# Redesigning a minibinder for an N-acetyltransferase domain protein

The target is an N-acetyltransferase domain-containing protein from the Hyphomicrobiales, an order of bacteria. The site combines a helical surface with neighboring loops and strands, offering aromatic and aliphatic side chains, accessible backbone and an acidic residue.

Target sequence: MTKILETERLTLRTFKAADAPLVAEYVGNWNVCSMLSRVPYPYTREMADQWIAGHAASPDITCAIDFEDAFVGCIGQDQEFGYWLAEPFWGKGIMTEAARAFVSFLFEEKGMHDLASGYKKDNTASGAVLQKCGFEVAGEGTLFCLAQDKQIERWEVTTNRHIWEKVRKDW

Starting binder, 67 residues: SEEAKEGRLGYALLVYEYRIRKLVERLIEERRREGKSYERFRRELREESLKIFREFKRERISILLAD

Co-folded model of the target and the binder:
Amino acid sequence: MTKILETERLTLRTFKAADAPLVAEYVGNWNVCSMLSRVPYPYTREMADQWIAGHAASPDITCAIDFEDAFVGCIGQDQEFGYWLAEPFWGKGIMTEAARAFVSFLFEEKGMHDLASGYKKDNTASGAVLQKCGFEVAGEGTLFCLAQDKQIERWEVTTNRHIWEKVRKDW
Amino acid sequence: SEEAKEGRLGYALLVYEYRIRKLVERLIEERRREGKSYERFRRELREESLKIFREFKRERISILLAD
Repeated sequence: MTKILETERLTLRTFKAADAPLVAEYVGNWNVCSMLSRVPYPYTREMADQWIAGHAASPDITCAIDFEDAFVGCIGQDQEFGYWLAEPFWGKGIMTEAARAFVSFLFEEKGMHDLASGYKKDNTASGAVLQKCGFEVAGEGTLFCLAQDKQIERWEVTTNRHIWEKVRKDW
Repeated sequence: SEEAKEGRLGYALLVYEYRIRKLVERLIEERRREGKSYERFRRELREESLKIFREFKRERISILLAD
């Protein structure tokens, strides 16, 4: 397990095998899982174990989020910028804090020039996080949501280094 | 490492198996409920399963997407 970056309240680190029980619990919560597109439901412990085991071979960056020494969520860059937060920790500004730090890391340390993401049209909370990080609506599309077993409509959003340089002055 | 590659493949297979099962269940239920022809059922099954397989080959599956 390696610490990647810290914020006022958070530590972003690599996943460890011991995280799997909580990954399964948090992601297996319908309120979390149904808002993610590429996640089976129910989300099993075996899925969590294998997902974590695969991170070492991935060229993508995937971080566990610790709040007050407790594992609470995930943020990463895998073709798209994405994240999730355990339901008990919603409404505390945690994801905005994590996302702003991680976006800065991607532009400064990983040399990214632009980032893409998306959110379900009815998930205004996720949209607000992305907007606060400098993402702007670039279009709309659909994704097949595995948990809901149907196509969902989503806003497609992008940001770039020039926007980031302007907006981070207020962070 | 080979352990990390095995983990990525293992996860991808679990998701692939899930997606195929859900597809089959949905198409069977749609045929029963809506009276779809056997030809339509077979065509949809073939077309959708090929799409899932191509995504499996391309994806080394991450659960990270904006919700």

The binder meets the site with its first helix. Each step makes one or more substitutions in the parent sequence, meaning the best design so far. All structures and effects on binding are computed, so treat them as plausible guesses rather than measurements.

## Step 1: R8S/E59Y/A66V

Binder Arg8 lies against target Gly54 and Ser58, hydrogen bonding to the serine. Glu59, in the binder's second helix, and loop residue Ala66 have no steady target contact. Introduced together, these substitutions are a large predicted setback for binding. No reliable complex emerges. Losing the arginine's contacts is a plausible cause, though the other changes may contribute.

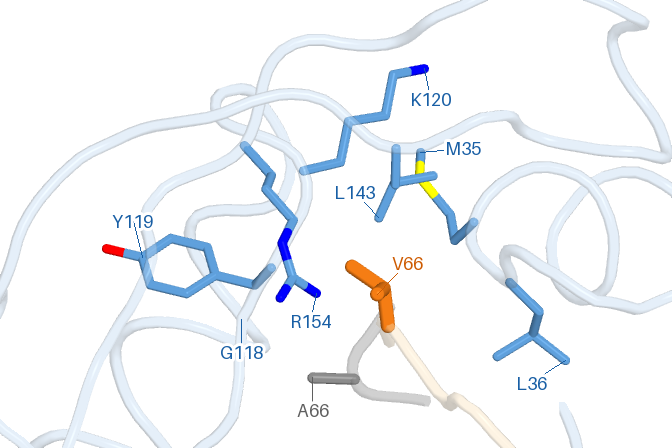
A66V, with the old side chain gray, the new one orange, and target residues including Met35, Leu36 and Tyr119 blue. Here and below, any dashes link polar atoms that lie close in one sampled model; the text goes by what most predictions agree on, which may be fewer bonds.

## Step 2: G7A

Binder Gly7 only grazes target Gln50, Ala53 and Gly54. The prediction flags G7A for a possible large affinity loss. The binder can no longer be placed with confidence, perhaps because this arrangement leaves little room for an added methyl group.

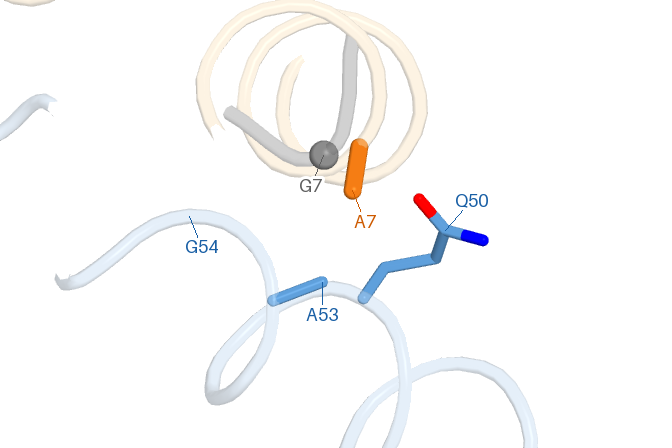
G7A laid onto the parent's pose, beside target Gln50, Ala53 and Gly54.

## Step 3: D67F

Asp67, the binder's last residue, has no regular partner on the target. For predicted binding, D67F is about inconsequential, and it is not kept. The pose shifts, and the phenylalanine meets target Leu36 and Trp84. These are suitable hydrophobic partners, but the rearrangement may offset whatever they contribute.

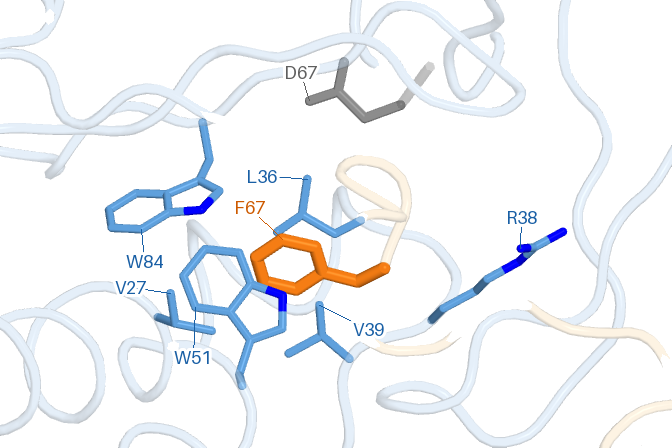
D67F near target Leu36, Arg38 and Trp84, with the old binder laid onto the new pose.

## Step 4: E3Q/Y11R/Y18F

Binder Glu3 brushes target Ala53. Binder Tyr11 nestles among target Tyr43, Met47, Gln50 and Trp51, hydrogen bonding to Tyr43. Binder Tyr18 contacts target Pro40, Tyr41 and Leu146 and hydrogen bonds to the backbone of the last two.

Relative to the parent sequence, modelled binding deteriorates sharply. No dependable pose remains. Arginine brings charge into a largely nonpolar pocket and phenylalanine lacks the hydrogen-bonding hydroxyl, so either could be responsible.

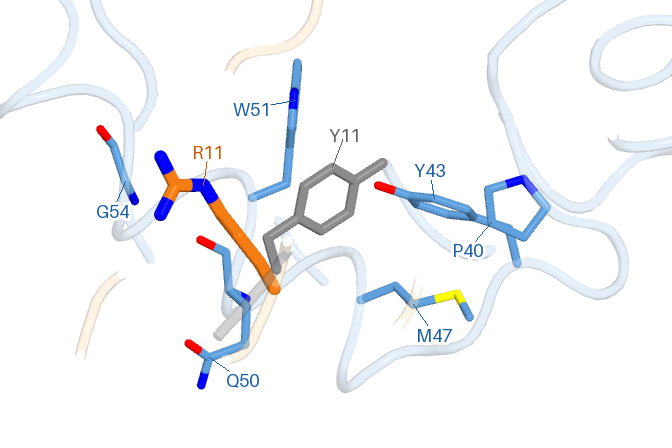
Y11R laid onto the parent's pose, among target Tyr43, Met47, Gln50 and Trp51.

## Step 5: E6K/K51R/I63L

Binder Glu6 makes glancing contact with target Gln50, while binder Lys51 and Ile63 have no consistent contact. Following these substitutions, predicted binding is greatly reduced. The binder's placement becomes uncertain, which the parent's sparse contacts at these positions do not explain.

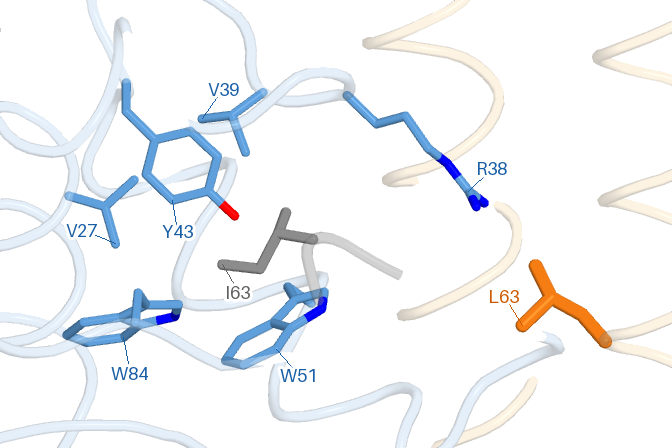
I63L laid onto the parent's pose, near target Arg38, Trp51 and Trp84.

## Step 6: Y11W

Binder Tyr11 offers its hydroxyl to target Tyr43 and its ring to the pocket around Met47 and Trp51. For binding to the target, Y11W is predicted to be highly detrimental. It yields no convincing complex. Tryptophan is still aromatic, but it lacks the hydroxyl and may be too bulky here.

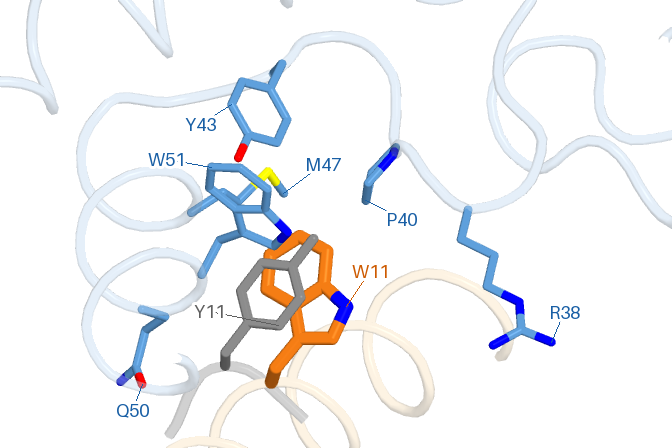
Y11W among target Tyr43, Met47, Gln50 and Trp51.

## Step 7: S49G

Ser49 sits in the binder's second helix without a steady target contact. Introduced into this binder, S49G is a predicted improvement, and it joins the parent sequence. The glycine gains no contact itself, but binder Ile61 now meets target Gly54, and binder Ala66 forms a backbone-to-backbone hydrogen bond with target Tyr83. Glycine's flexibility may let the end of the binder settle differently.

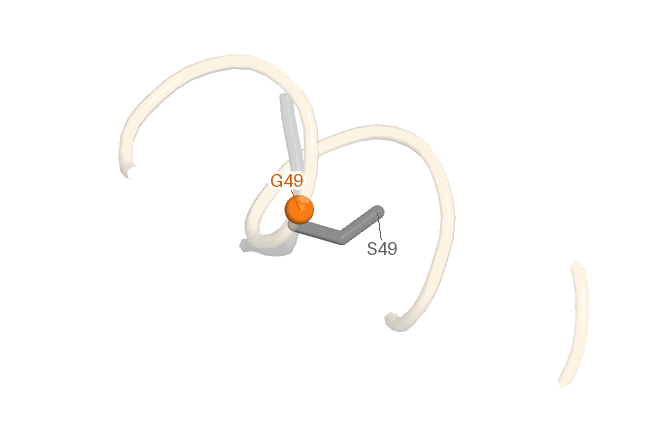
S49G, with no target residue close enough to draw.

## Step 8: Y18W

Binder Tyr18 now rests on target Pro40 and Tyr41, hydrogen bonding to the backbones of Tyr41 and Leu146. Y18W is flagged for a possible large loss of computed affinity. The tryptophan adds packing with target Met47 and Leu146 but keeps only the Tyr41 hydrogen bond. Binder Val15 gains target Pro40, while binder Lys22 and Ile61 lose target Asp149 and Gly54, respectively. Extra packing apparently cannot replace the tyrosine's precise fit.

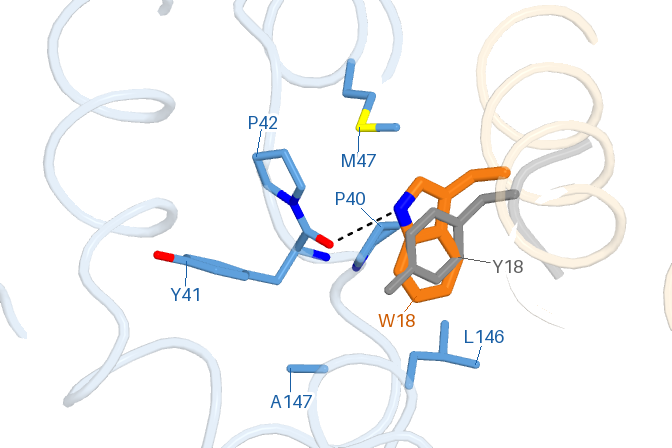
Y18W beside target Pro40, Tyr41, Met47 and Leu146.

## Step 9: A4N/Y11I/V15Y

Binder Ala4 sits against target Ala56 and Ala57, Tyr11 occupies its pocket by target Tyr43, and Val15 skims target Pro40 and Leu146. For predicted binding, this combination is very harmful. No trustworthy pose is found. Isoleucine removes both ring and hydroxyl, and the two enlarged side chains could crowd the interface, but their effects cannot be separated.

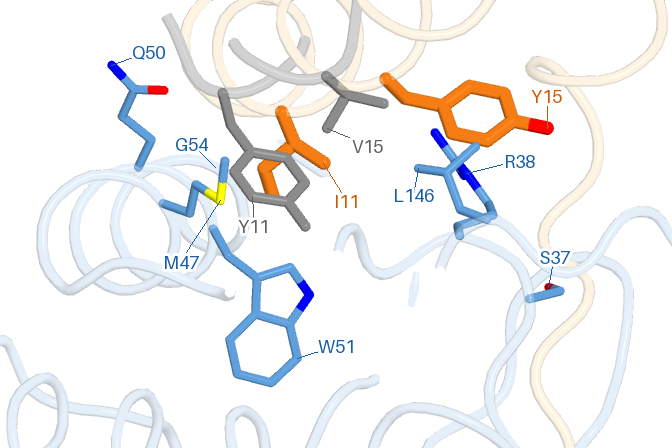
Y11I and V15Y near target Arg38, Met47, Trp51 and Leu146.

## Step 10: G7A with Gly49 present

Binder Gly7 still lightly contacts target Gln50, Ala53 and Gly54. Relative to the parent sequence, predicted binding improves, so G7A is carried forward. The alanine settles against target Ala53, while binder Ile61 leaves target Gly54. This same substitution fares very poorly in step 2, and S49G is the only difference. That distant change may adjust the fit enough to accommodate a methyl group.

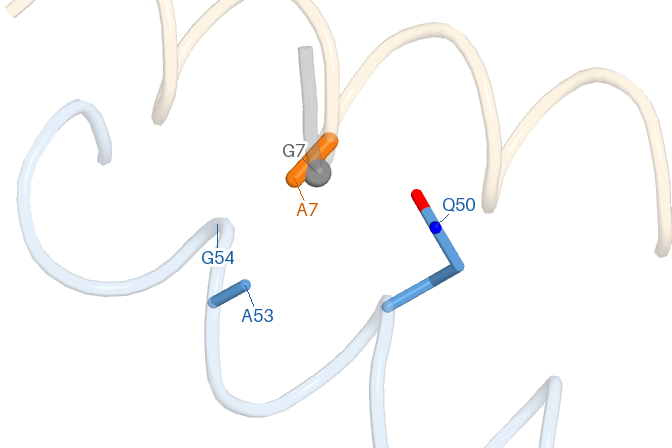
G7A facing target Gln50, Ala53 and Gly54.

## Step 11: S62K

Ser62, late in the binder's second helix, has no persistent target contact. Following S62K, expected binding is much reduced. The modelled complex becomes unreliable. No lost serine contact accounts for this, though a long, charged side chain might disturb how this helix sits.

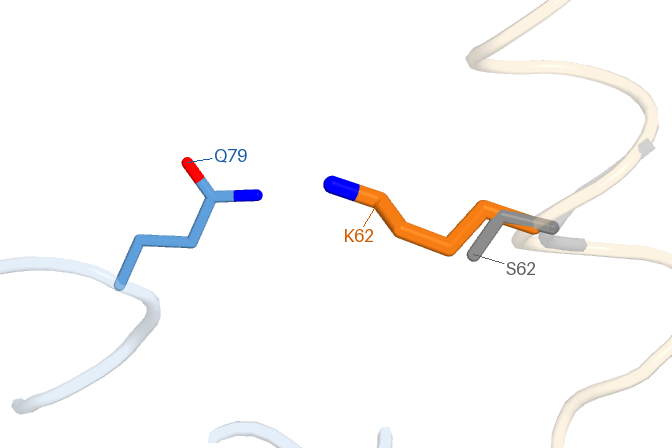
S62K laid onto the parent's pose, near target Gln79.

## Step 12: R8G/Y11W/Y18L

Binder Arg8 now lies along target Gly54, Ala57 and Ser58, hydrogen bonding to the Ala57 backbone. Binder Tyr11 still bonds to target Tyr43, and Tyr18 to the target backbone at Tyr41 and Leu146. For modelled binding, the trio is severely detrimental. The binder has no clear placement, plausibly because all of those hydrogen-bonding groups disappear at once.

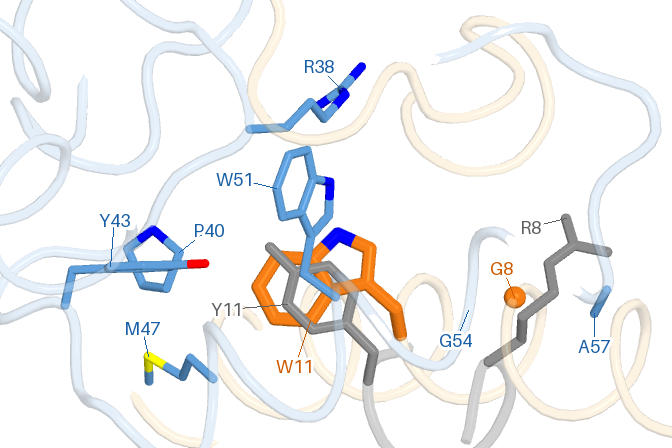
Y11W and R8G near target Tyr43, Trp51, Gly54 and Ala57.

## Step 13: R8Y/Y18Q/R26Y

Binder Arg8 and Tyr18 hold the target backbone at Ala57, Tyr41 and Leu146, while binder Arg26 forms a salt bridge with target Asp149. Introduced into this binder, the substitutions are a major predicted setback. No credible pose results. Losing an aromatic ring at position 18 and two positive side chains probably weakens several attachment points.

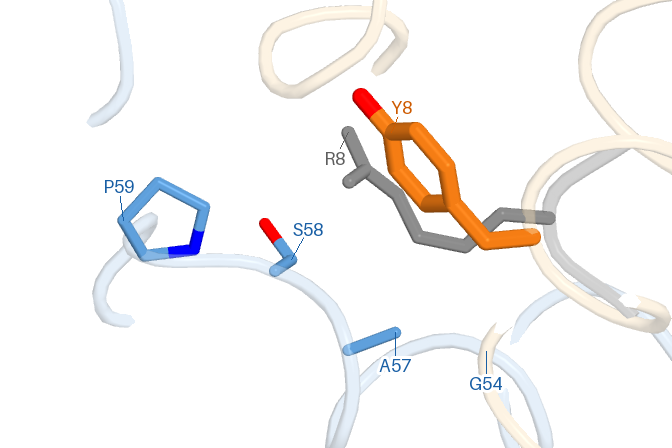
R8Y beside target Gly54, Ala57, Ser58 and Pro59.

## Step 14: R19L

Binder Arg19 leans on target Leu146. The prediction flags R19L for a possible steep drop in affinity. Leucine keeps that contact, but the pose shifts: binder Val15 gains target Pro40, while target Asp149 loses both its contact with binder Lys22 and its salt bridge with Arg26. Pairing two leucines looks sensible locally, yet the arginine may help align the helix with the aspartate.

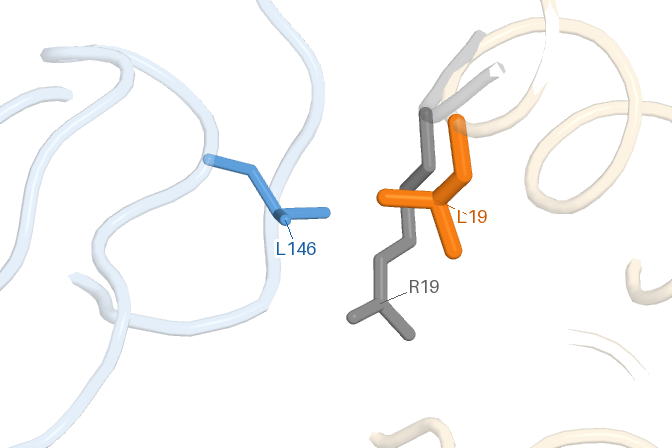
R19L next to target Leu146.

## Step 15: A12L/E48Q/K51E

Ala12 is in the binder's first helix, and Glu48 and Lys51 are in its second. None steadily touches the target. For predicted binding, the combination is beneficial, and all three substitutions are kept. The new residues also lack steady contacts, so the interface offers no direct explanation. Better internal packing or charge balance is possible, but no single substitution can take the credit.

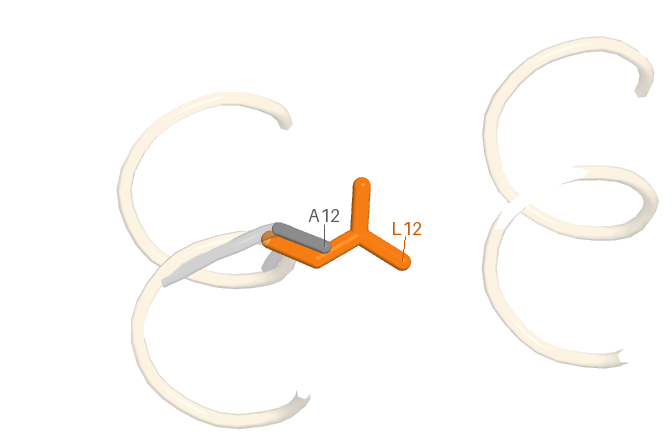
A12L, with no target residue near enough to show.

## Step 16: K22L

Binder Lys22 lies against target Asp149. Relative to the parent sequence, computed binding deteriorates greatly with K22L. Leucine still touches the aspartate, so the likely problem is chemical: a nonpolar side chain replaces a positive one beside a negative charge.

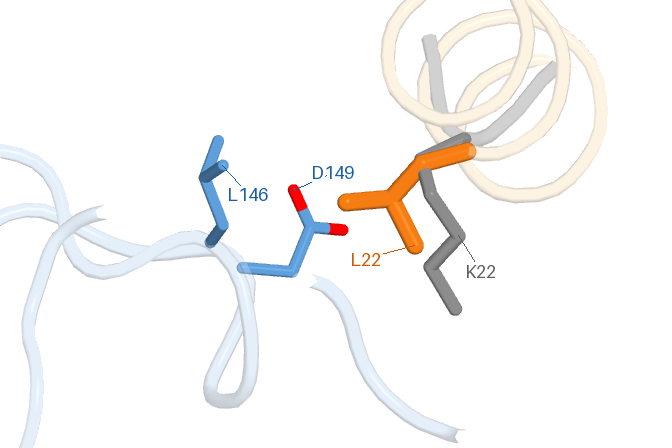
K22L near target Leu146 and Asp149.

## Step 17: Y11A

Binder Tyr11 retains its hydrogen bond to target Tyr43 and its contacts with Met47, Gln50 and Trp51. Following Y11A, predicted binding is reduced. Alanine reaches only Gln50, presumably leaving the pocket underfilled. The loss is milder than with tryptophan, hinting that a gap is easier to tolerate than excess bulk, although the parent sequences differ.

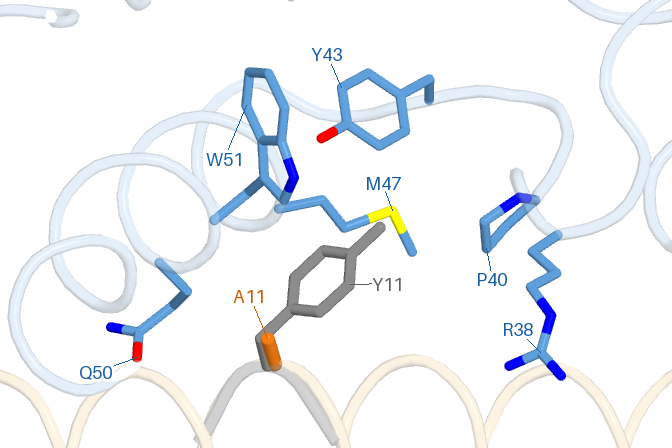
Y11A among target Tyr43, Met47, Gln50 and Trp51.

## The resulting design: G7A/A12L/E48Q/S49G/K51E

The best design comes from step 15 and is predicted to bind far better than the start. Its confidently modelled interface also includes a salt bridge between binder Glu59 and target Arg38.

Final sequence: SEEAKEARLGYLLLVYEYRIRKLVERLIEERRREGKSYERFRRELREQGLEIFREFKRERISILLAD

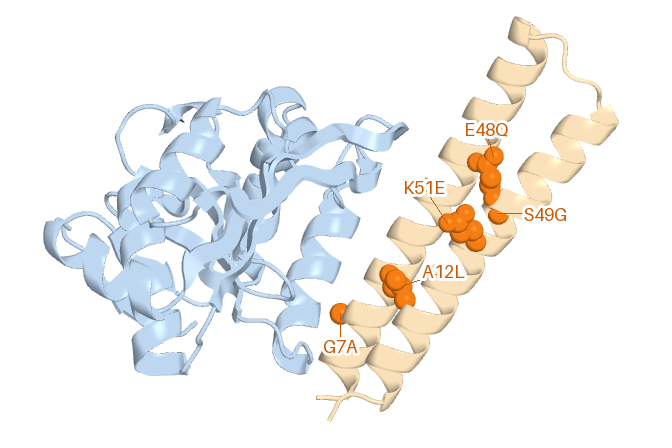
The final complex, with the target pale blue, the binder pale orange and side chains that differ from the start as orange spheres.

## What this target wants from a binder

The predictions favor a helix anchored by two tyrosines. Binder Tyr11 fills the pocket around target Met47 and Trp51 while bonding to Tyr43, and binder Tyr18 links the target backbone at Tyr41 and Leu146. Both ring size and hydroxyl appear to matter.

At one end, the favored binder has alanines at positions 4 and 7 facing the target's own alanines, though Ala7 helps only once Gly49 is present. At the other, it has positive side chains: Arg19 by target Leu146, and Lys22 and Arg26 by target Asp149. Binder Leu14 adds packing against target Glu46 and Met47, and Arg8 a hydrogen bond to the target backbone. The case for Ala4, Arg8, Leu14 and Arg26 is less direct, since none is substituted alone.

The predictions argue against enlarging either tyrosine, shrinking Tyr11, placing lysine at position 62, or trading Arg19 or Lys22 for leucine. They favor preserving hydrogen bonds and charge pairing over simply adding hydrophobic contact.